# Nanobody design against a cyanobacterial SH3 domain-containing protein

A loop phenylalanine, flanked by a glutamate and a nearby proline, is the landmark of this site on an SH3 domain-containing protein from Cyanobacteriota. The site consists mostly of loops, with a few strand residues alongside, and the sequence shown may be a single domain of the protein.

Target sequence: MAFLVPMPAAQAQTPVLDLCPQATWTRGFNIGEFIPINPSQYWQSEVMTATPLRRSYGYEGEVVSTLSAGARLTIRGEVWDAGCNQWMAVEINGSRQFVHGHALRKL

Starting nanobody (VHH): EVKLVESGGGLVQPGGSLRLSCAASGSSISTWRMGWYRQTPGKQRDLVADIRSDGRTRYGDSVKGRFTISRDNTKNTVYLQMNSLKPEDTAVYYCYGLDEDDDDYWGQGTQVTVSS

Co-folded model of the target and the binder:
Amino acid sequence: MAFLVPMPAAQAQTPVLDLCPQATWTRGFNIGEFIPINPSQYWQSEVMTATPLRRSYGYEGEVVSTLSAGARLTIRGEVWDAGCNQWMAVEINGSRQFVHGHALRKL
Amino acid sequence: EVKLVESGGGLVQPGGSLRLSCAASGSSISTWRMGWYRQTPGKQRDLVADIRSDGRTRYGDSVKGRFTISRDNTKNTVYLQMNSLKPEDTAVYYCYGLDEDDDDYWGQGTQVTVSS
Repeated sequence: MAFLVPMPAAQAQTPVLDLCPQATWTRGFNIGEFIPINPSQYWQSEVMTATPLRRSYGYEGEVVSTLSAGARLTIRGEVWDAGCNQWMAVEINGSRQFVHGHALRKL
Repeated sequence: EVKLVESGGGLVQPGGSLRLSCAASGSSISTWRMGWYRQTPGKQRDLVADIRSDGRTRYGDSVKGRFTISRDNTKNTVYLQMNSLKPEDTAVYYCYGLDEDDDDYWGQGTQVTVSS
């Protein structure tokens, strides 16, 4: 009757490109993995409509505040979830937090 | 303080070889995902290669078959062996690391110039 507690293996090993083939820059990275940006290549983005800022990537991530439209963010990396959503990583007061990429426009 | 320090860059003729090293201090990298990016002036960043803690590797299409990433956990160091170098490989090469919490660490970069 007993079965082993699932280890995060096969699902954590799913390539972003298998689910999100248009995200070609993610080659080599899996769903849920942090995809870093070299600090010399960080870019600025602007929040287009009020959107949650979250402690962890994904819609299940705890909302810690709401970003107002017009807020400017320095994008430092990204994570993709299994629904093929892009979550942009920012640093707020020394903490990495996440915002949905569709709420942003690159400046 | 964790530091990543690249070395081994330089000027080399087309068809030549170079070996880049990325020495880590301040933490063991044995459980980290380690990799190399390169930046060419006026172009977007280019993922060159990375290597997981279990030894699996990934290469960018333009370097596959010519470059080899490896790690030596006893020396806390990652290497990039670059063979059959072409002028388009000219770039600043950056070492990076991702720890188990996905905190990222970056080196200062080392210049590779492939020119006759």

Numbering runs sequentially along each chain and follows no antibody scheme. All structures and binding effects here are computed predictions, not experimental findings.

In the starting design, the binder's CDR3 lays Tyr96 against target Pro36 and Leu98 against target Phe34 and Pro36, while its Asp102 and Asp104 engage target Arg96. Binder Arg33 in CDR1 and Arg52 in CDR2 form salt bridges with target Glu33. Framework residues cover target Phe29 and much of the loop from Pro36 to Gln41. Each candidate is made from, and compared with, the template, meaning the best design so far.

1. Binder Arg56 to Lys in CDR2, with Asp104 to Lys in CDR3: a predicted regression from the template. Arg56 has no steady contact with the target, whereas Asp104 forms a salt bridge with target Arg96. The candidate has no reliable bound structure. Placing a positive charge opposite an arginine is the likelier cause, although the two replacements are not separated. Neither is kept.

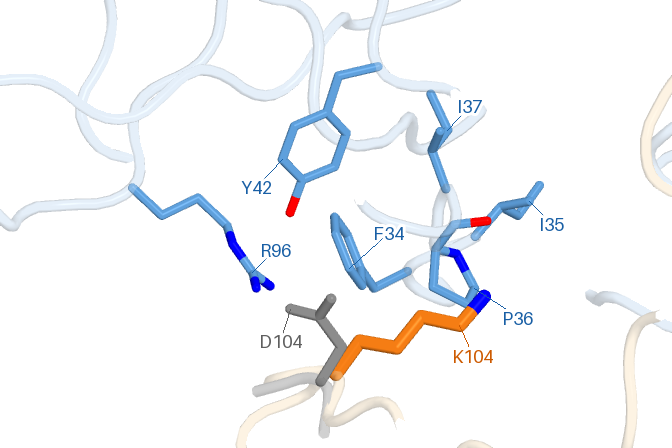
Binder Asp104 to Lys is laid onto the template's pose near target Phe34, Tyr42 and Arg96, with the old side chain gray, the new one orange and target residues blue. Throughout, dashed lines are the polar contacts of just the one model drawn; the text follows the consensus of the predictions, so the two can differ.

2. Replacing CDR3 Asp102 with Ala and Asp104 with Asn probably leaves the binder holding the target less tightly, as modelled. Asp102 hydrogen-bonds to target Arg96 through its backbone, which alanine could also do, but neutral Asn104 cannot supply the salt bridge to that arginine. The lost charge pair is a plausible explanation, though the candidate's own contacts are uncertain. The template stands.

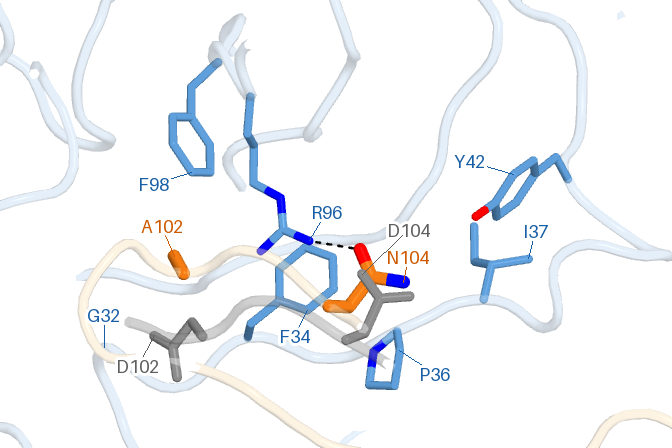
Binder Asp104 to Asn and Asp102 to Ala are shown with target Phe34, Arg96 and Phe98.

3. With CDR3 Asp103 changed to Lys, predicted affinity for the target increases. The aspartate only grazes target Arg96, while the longer, positive lysine forms a salt bridge with target Glu91 on a strand. A nearly idle position thus acquires a partner of opposite charge, which probably accounts for the gain. This candidate becomes the template.

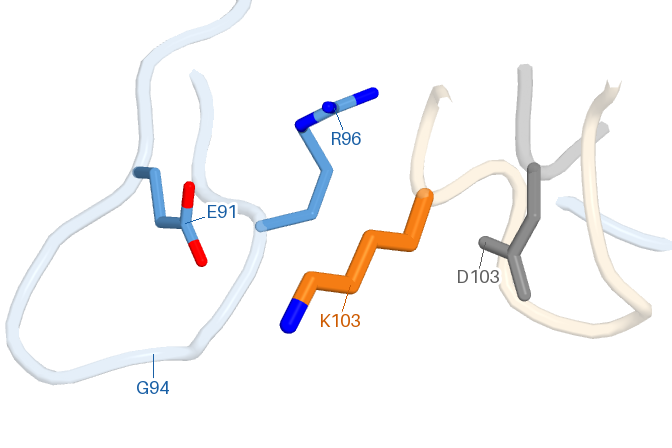
Binder Asp103 to Lys is shown with target Glu91, Gly94 and Arg96.

4. The binder is modified through Tyr96 to Trp in CDR3, and its predicted affinity falls. The tyrosine rests against target Pro36, a common pairing of an aromatic face with a proline ring. With tryptophan, the complex cannot be placed with confidence. The larger ring may be hard to accommodate in this version of CDR3, but the contacts do not establish a cause. The template is unchanged.

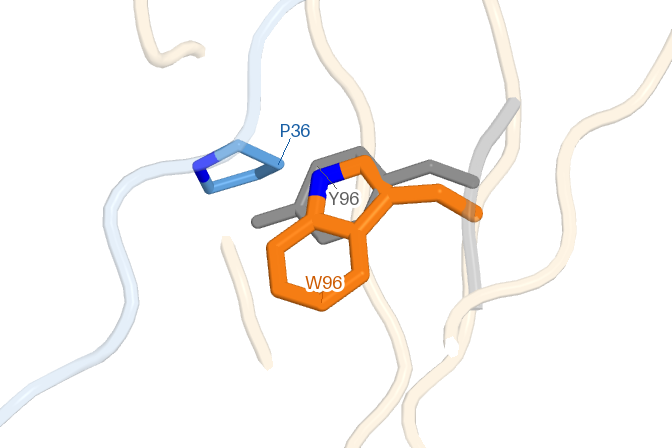
Binder Tyr96 to Trp is shown with target Pro36.

5. Binder Tyr96 to Trp with Asp102 to Tyr, both in CDR3: a predicted improvement on the template. Trp96 covers target Phe34 as well as Pro36. Tyr102 retains the aspartate's contact with target Phe34 and its backbone hydrogen bond to target Arg96. It also packs against target Tyr57, Val79 and Phe98 and hydrogen-bonds to the backbone of target Gly32. Elsewhere, binder Lys103 gains a hydrogen bond to the backbone of target Gly94, and binder Tyr37 loses its bond to the backbone of target Pro36. Binder Gln39 and Arg45 trade polar links with target Gln41 and Glu78 for contacts with target Asn38. Only Tyr102 distinguishes this candidate from candidate 4, so it makes the difference, probably by filling a hydrophobic patch that aspartate suits poorly. Whether Trp96 helps alongside it is unknown. Both are carried forward.

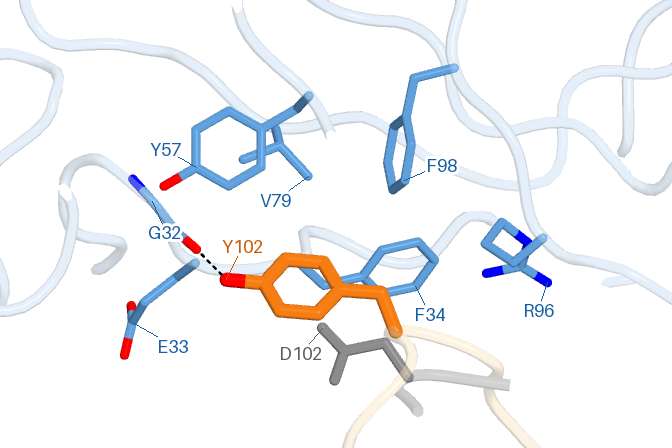
Binder Asp102 to Tyr is shown with target Gly32, Phe34, Tyr57, Val79, Arg96 and Phe98.

6. Changing Arg33 to Trp in CDR1 and Arg58 to Trp in CDR2 is expected to leave the binder attached far less tightly. In the template, both arginines form salt bridges with target Glu33. Arg33 also hydrogen-bonds to the backbone of target Phe34, while Arg58 bonds to the backbone of target Gly28 and lies against target Phe29. No dependable pose emerges for the candidate. Bulky, neutral rings presumably cannot replace this polar network around an acid, and the pair is dropped.

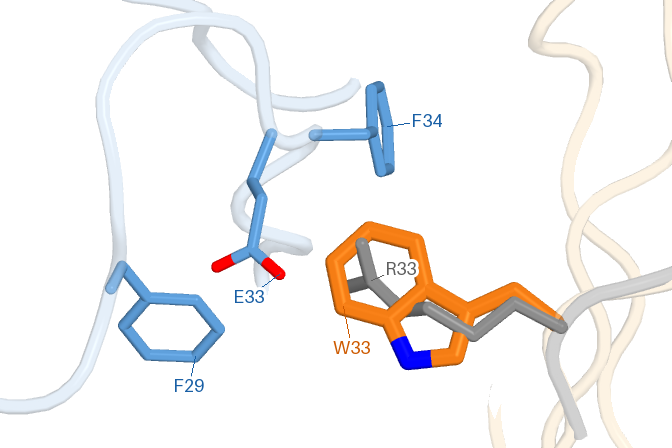
Binder Arg33 to Trp is laid onto the template's pose near target Phe29, Glu33 and Phe34.

7. In the event of Arg33 to Phe in CDR1 and Leu98 to Arg in CDR3, affinity is predicted to decrease sharply. Phenylalanine can make neither the salt bridge to target Glu33 nor the hydrogen bond to the backbone of target Phe34. Arginine at 98 puts a charge where leucine meets the ring of that same phenylalanine. Either replacement could be responsible, and the candidate's structure is too uncertain to tell them apart. Neither is adopted.

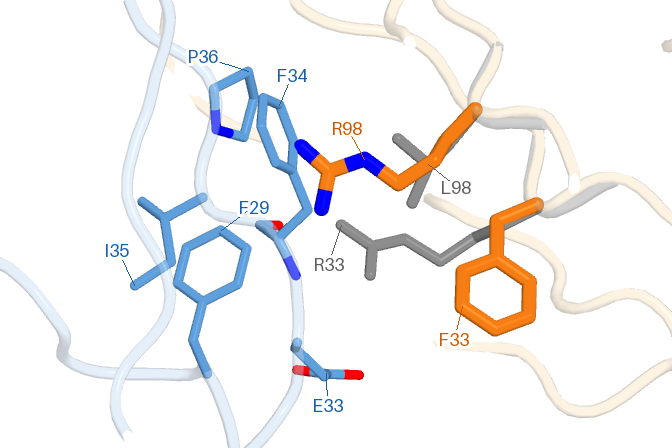
Binder Leu98 to Arg and Arg33 to Phe are laid onto the template's pose near target Glu33, Phe34 and Pro36.

8. The binder is altered through Arg52 to Lys in CDR2 and Asp104 to Gly in CDR3, and its computed affinity falls steeply. Lysine preserves the charge that pairs with target Glu33. Glycine removes the side chain that touches target Phe34 and bridges to target Arg96, and it may also loosen the loop. Chemistry makes Gly104 the stronger suspect, although there is no trustworthy pose to confirm it. The template is retained.

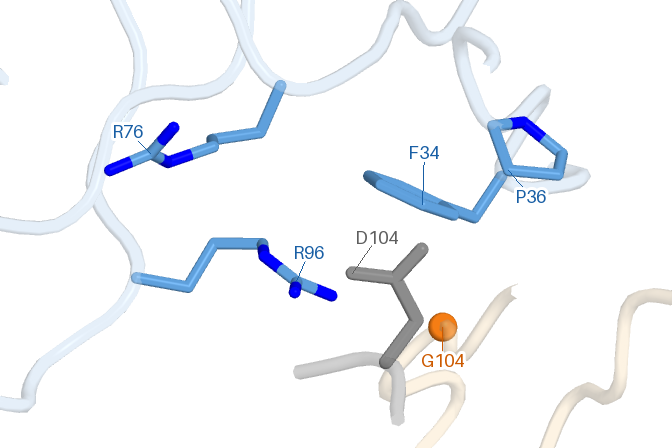
Binder Asp104 to Gly is shown with target Phe34, Pro36, Arg76 and Arg96.

9. Binder Leu98 to Phe with Tyr102 to Asp, both in CDR3: a large predicted regression from the template. Restoring aspartate removes the ring that lies against target Phe34, Tyr57, Val79 and Phe98, and it recreates the pairing of binder Trp96 and Asp102 seen in candidate 4. Phenylalanine may also crowd target Phe34 where leucine fits. The new contacts are unresolved, so the blame cannot be divided. Both replacements are set aside.

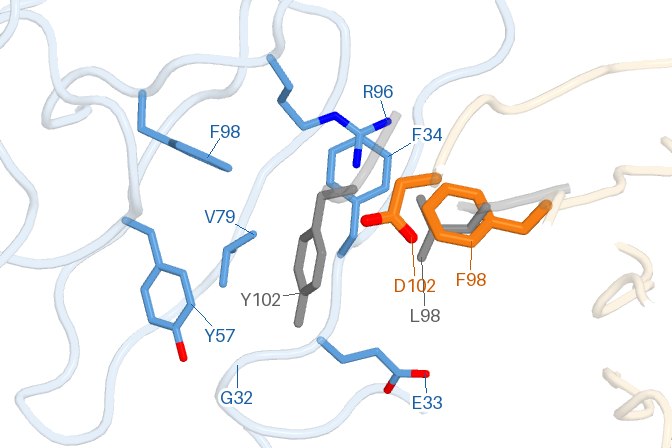
Binder Tyr102 to Asp and Leu98 to Phe are shown with target Phe34, Tyr57, Val79 and Phe98.

10. Changing Arg52 to Lys and Arg58 to Lys, both in CDR2, is predicted to leave the binder holding the target more tightly. Both lysines keep the salt bridges to target Glu33, and Lys58 keeps the hydrogen bond to the backbone of target Gly28. Position 58 no longer leans on target Phe29, and binder Arg33 loses its salt bridge to target Glu33, so the contacts do not explain the gain. The tolerance of Lys52 here does add to the case against Gly104 in candidate 8. Both lysines enter the template.

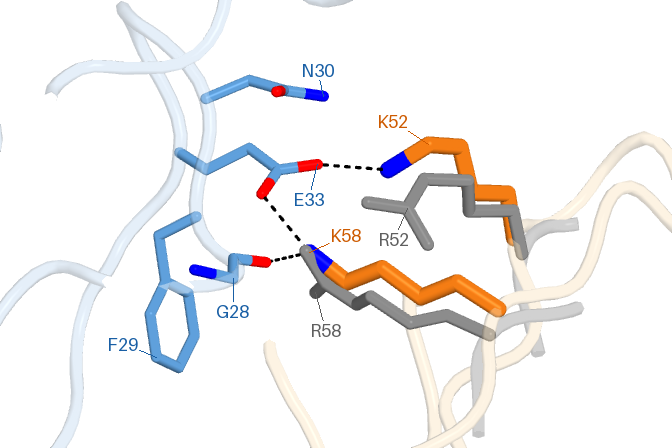
Binder Arg58 to Lys and Arg52 to Lys are shown with target Gly28, Phe29, Asn30 and Glu33.

11. With Lys58 changed to Phe in CDR2 and Tyr102 to Ile in CDR3, modelled affinity decreases greatly. Phenylalanine cannot reproduce the lysine's polar bonds to target Glu33 and Gly28. Isoleucine is hydrophobic but short and branched, and may fail to span the patch around target Tyr57 and Phe98 as a flat ring does. The candidate finds no convincing placement, and either loss could be the reason. The template stays as it is.

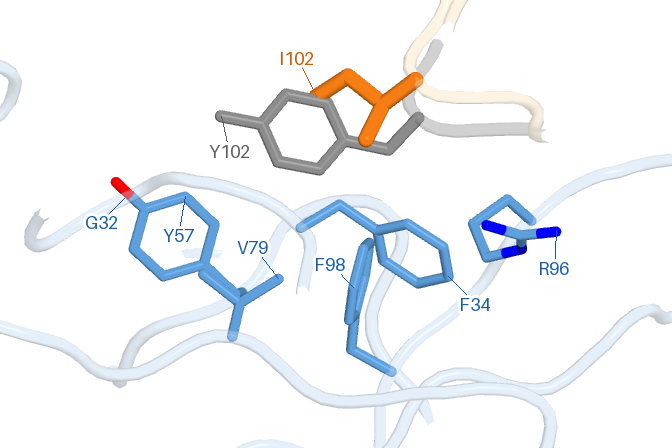
Binder Tyr102 to Ile is shown with target Gly32, Phe34, Tyr57, Val79 and Phe98.

12. CDR3 is modified through Leu98 to Phe and Tyr102 to Phe, and the binder's predicted affinity falls a long way. Position 102 keeps its ring but loses the hydroxyl available to bond with the backbone of target Gly32. Position 98 again gains bulk beside target Phe34. Both candidates with phenylalanine at 98 fare badly and lack a credible pose, which suggests crowding, but both also alter position 102. Neither replacement is kept.

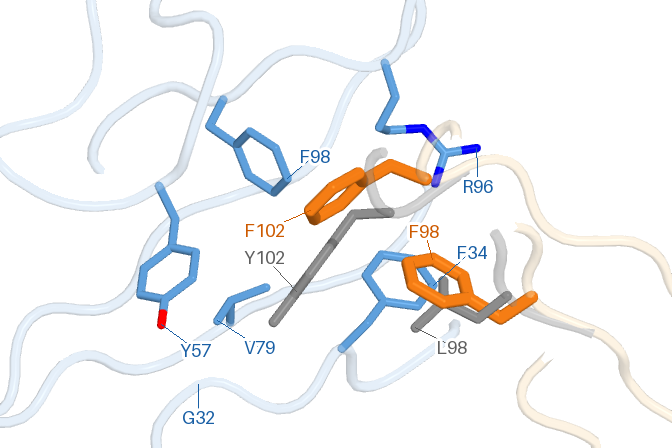
Binder Tyr102 to Phe and Leu98 to Phe are shown with target Gly32, Phe34, Tyr57 and Phe98.

13. Binder Ser28 to Thr in CDR1, with Tyr102 to Trp in CDR3: a predicted improvement on the template. Position 28 makes no lasting target contact in either form. Trp102 gives up target Gly32 and Val79 but stays against target Phe34, Tyr57 and Phe98, and it now lies along target Arg96 while keeping the backbone hydrogen bond to it. A broad indole suits both aromatic neighbours and an arginine, making it the likelier source of the gain, though Thr28 is not tested separately. The bond to target Gly32 appears dispensable, at least with tryptophan. Both replacements are carried forward.

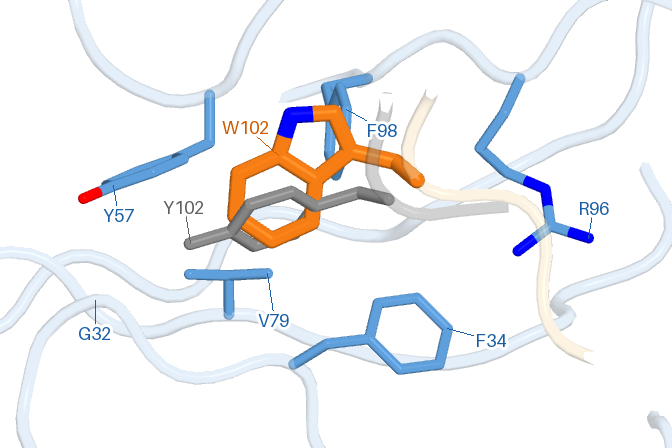
Binder Tyr102 to Trp is shown with target Phe34, Tyr57, Arg96 and Phe98.

14. Changing CDR3 Leu98 to Val probably leaves the binder attached about as tightly, by prediction. Valine meets target Phe34 just as leucine does, so a smaller aliphatic side chain seems sufficient. Binder Arg45 picks up target Pro39 and binder Trp102 picks up target Val79, without a clear benefit. The template keeps leucine.

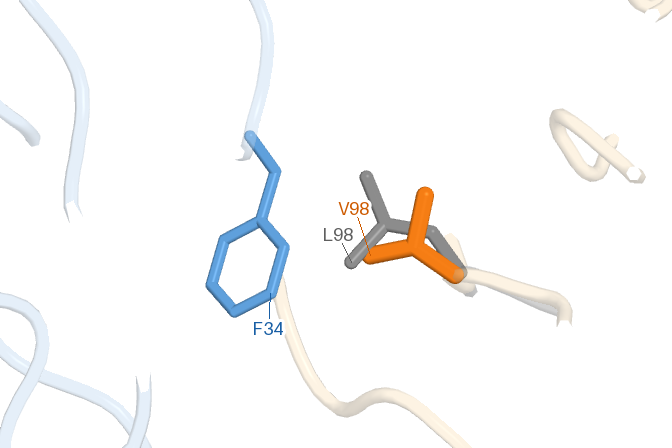
Binder Leu98 to Val is shown with target Phe34.

15. In the event of Lys58 to Arg in CDR2 and Asp104 to Ser in CDR3, affinity is expected to decrease sharply. Lys58 bonds to target Gly28 and Glu33, as arginine does in an earlier template. Serine, however, is short and neutral and cannot replace the salt bridge to target Arg96. That points to position 104, although the replacements are not separated and the bound arrangement is uncertain. Both are discarded.

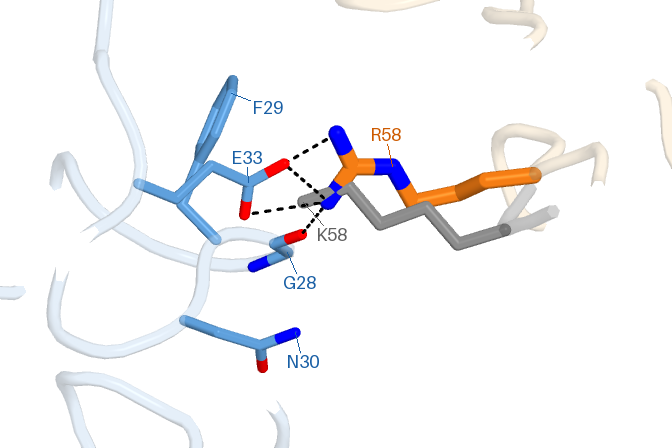
Binder Lys58 to Arg is shown with target Gly28, Phe29, Asn30 and Glu33.

16. The binder is changed through Asp104 to Tyr in CDR3, and its computed affinity falls steeply. The aspartate sits against target Phe34 and pairs with target Arg96, whereas the tyrosine variant has no well-defined complex. This single replacement isolates position 104. Bulk may contribute, but loss of the negative charge is what Lys, Asn, Gly, Ser and Tyr have in common here. The template keeps aspartate.

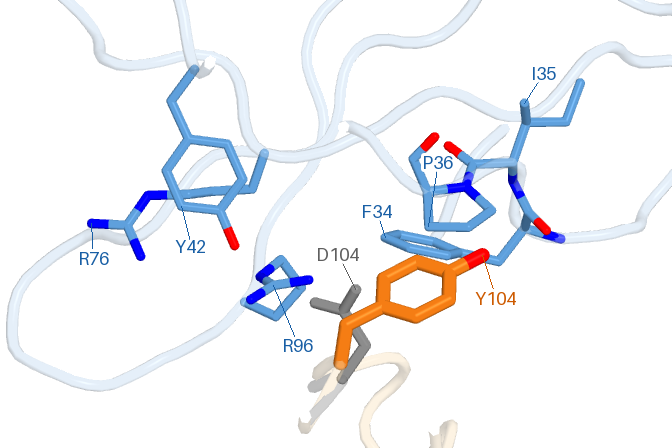
Binder Asp104 to Tyr is laid onto the template's pose near target Phe34, Tyr42, Arg76 and Arg96.

The best design overall is candidate 13, which is predicted to bind far better than the start and has a confidently modelled interface. Relative to the start, it carries Ser28 to Thr, Arg52 to Lys, Arg58 to Lys, Tyr96 to Trp, Asp102 to Trp and Asp103 to Lys.

Final sequence: EVKLVESGGGLVQPGGSLRLSCAASGSTISTWRMGWYRQTPGKQRDLVADIKSDGRTKYGDSVKGRFTISRDNTKNTVYLQMNSLKPEDTAVYYCWGLDEDWKDYWGQGTQVTVSS

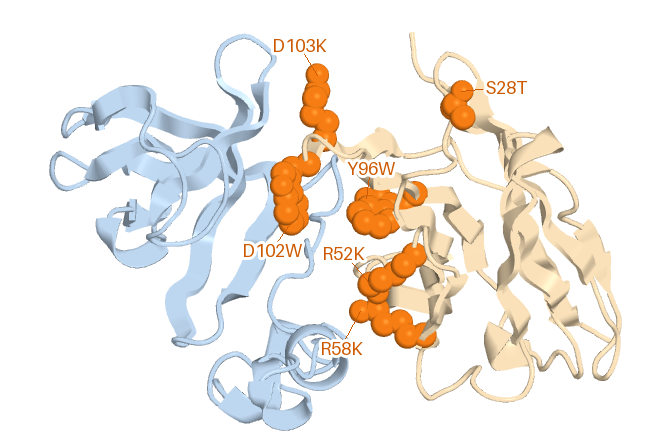
The whole final complex is shown with the target pale blue, the binder pale orange and the side chains that differ from the start as orange spheres.

The predictions favor a CDR3 that surrounds target Phe34 with binder positions 96, 98, 102 and 104. Position 102 does best with a large aromatic, Trp or Tyr, that also reaches target Tyr57 and Phe98. Trp at 96 covers target Phe34 and Pro36, but succeeds only alongside one of those two rings. Position 98 suits a modest aliphatic residue, Leu or Val.

Around that core, the predictions favor matched charges: binder Asp104 for target Arg96, binder Lys103 for target Glu91, and binder Lys52 and Lys58 for target Glu33, with binder Arg33 bonding to the backbone of target Phe34. Framework Tyr37, Arg45, Leu47 and Trp106 complete the interface over target Phe29, Pro36, Asn38 and Pro39, though no candidate varies them. The clearest thing to avoid is giving up Asp104. On the weaker evidence of paired replacements, the predictions also disfavor aromatics at binder positions 33 and 58, Phe or Arg at 98, and smaller side chains than Tyr at 102.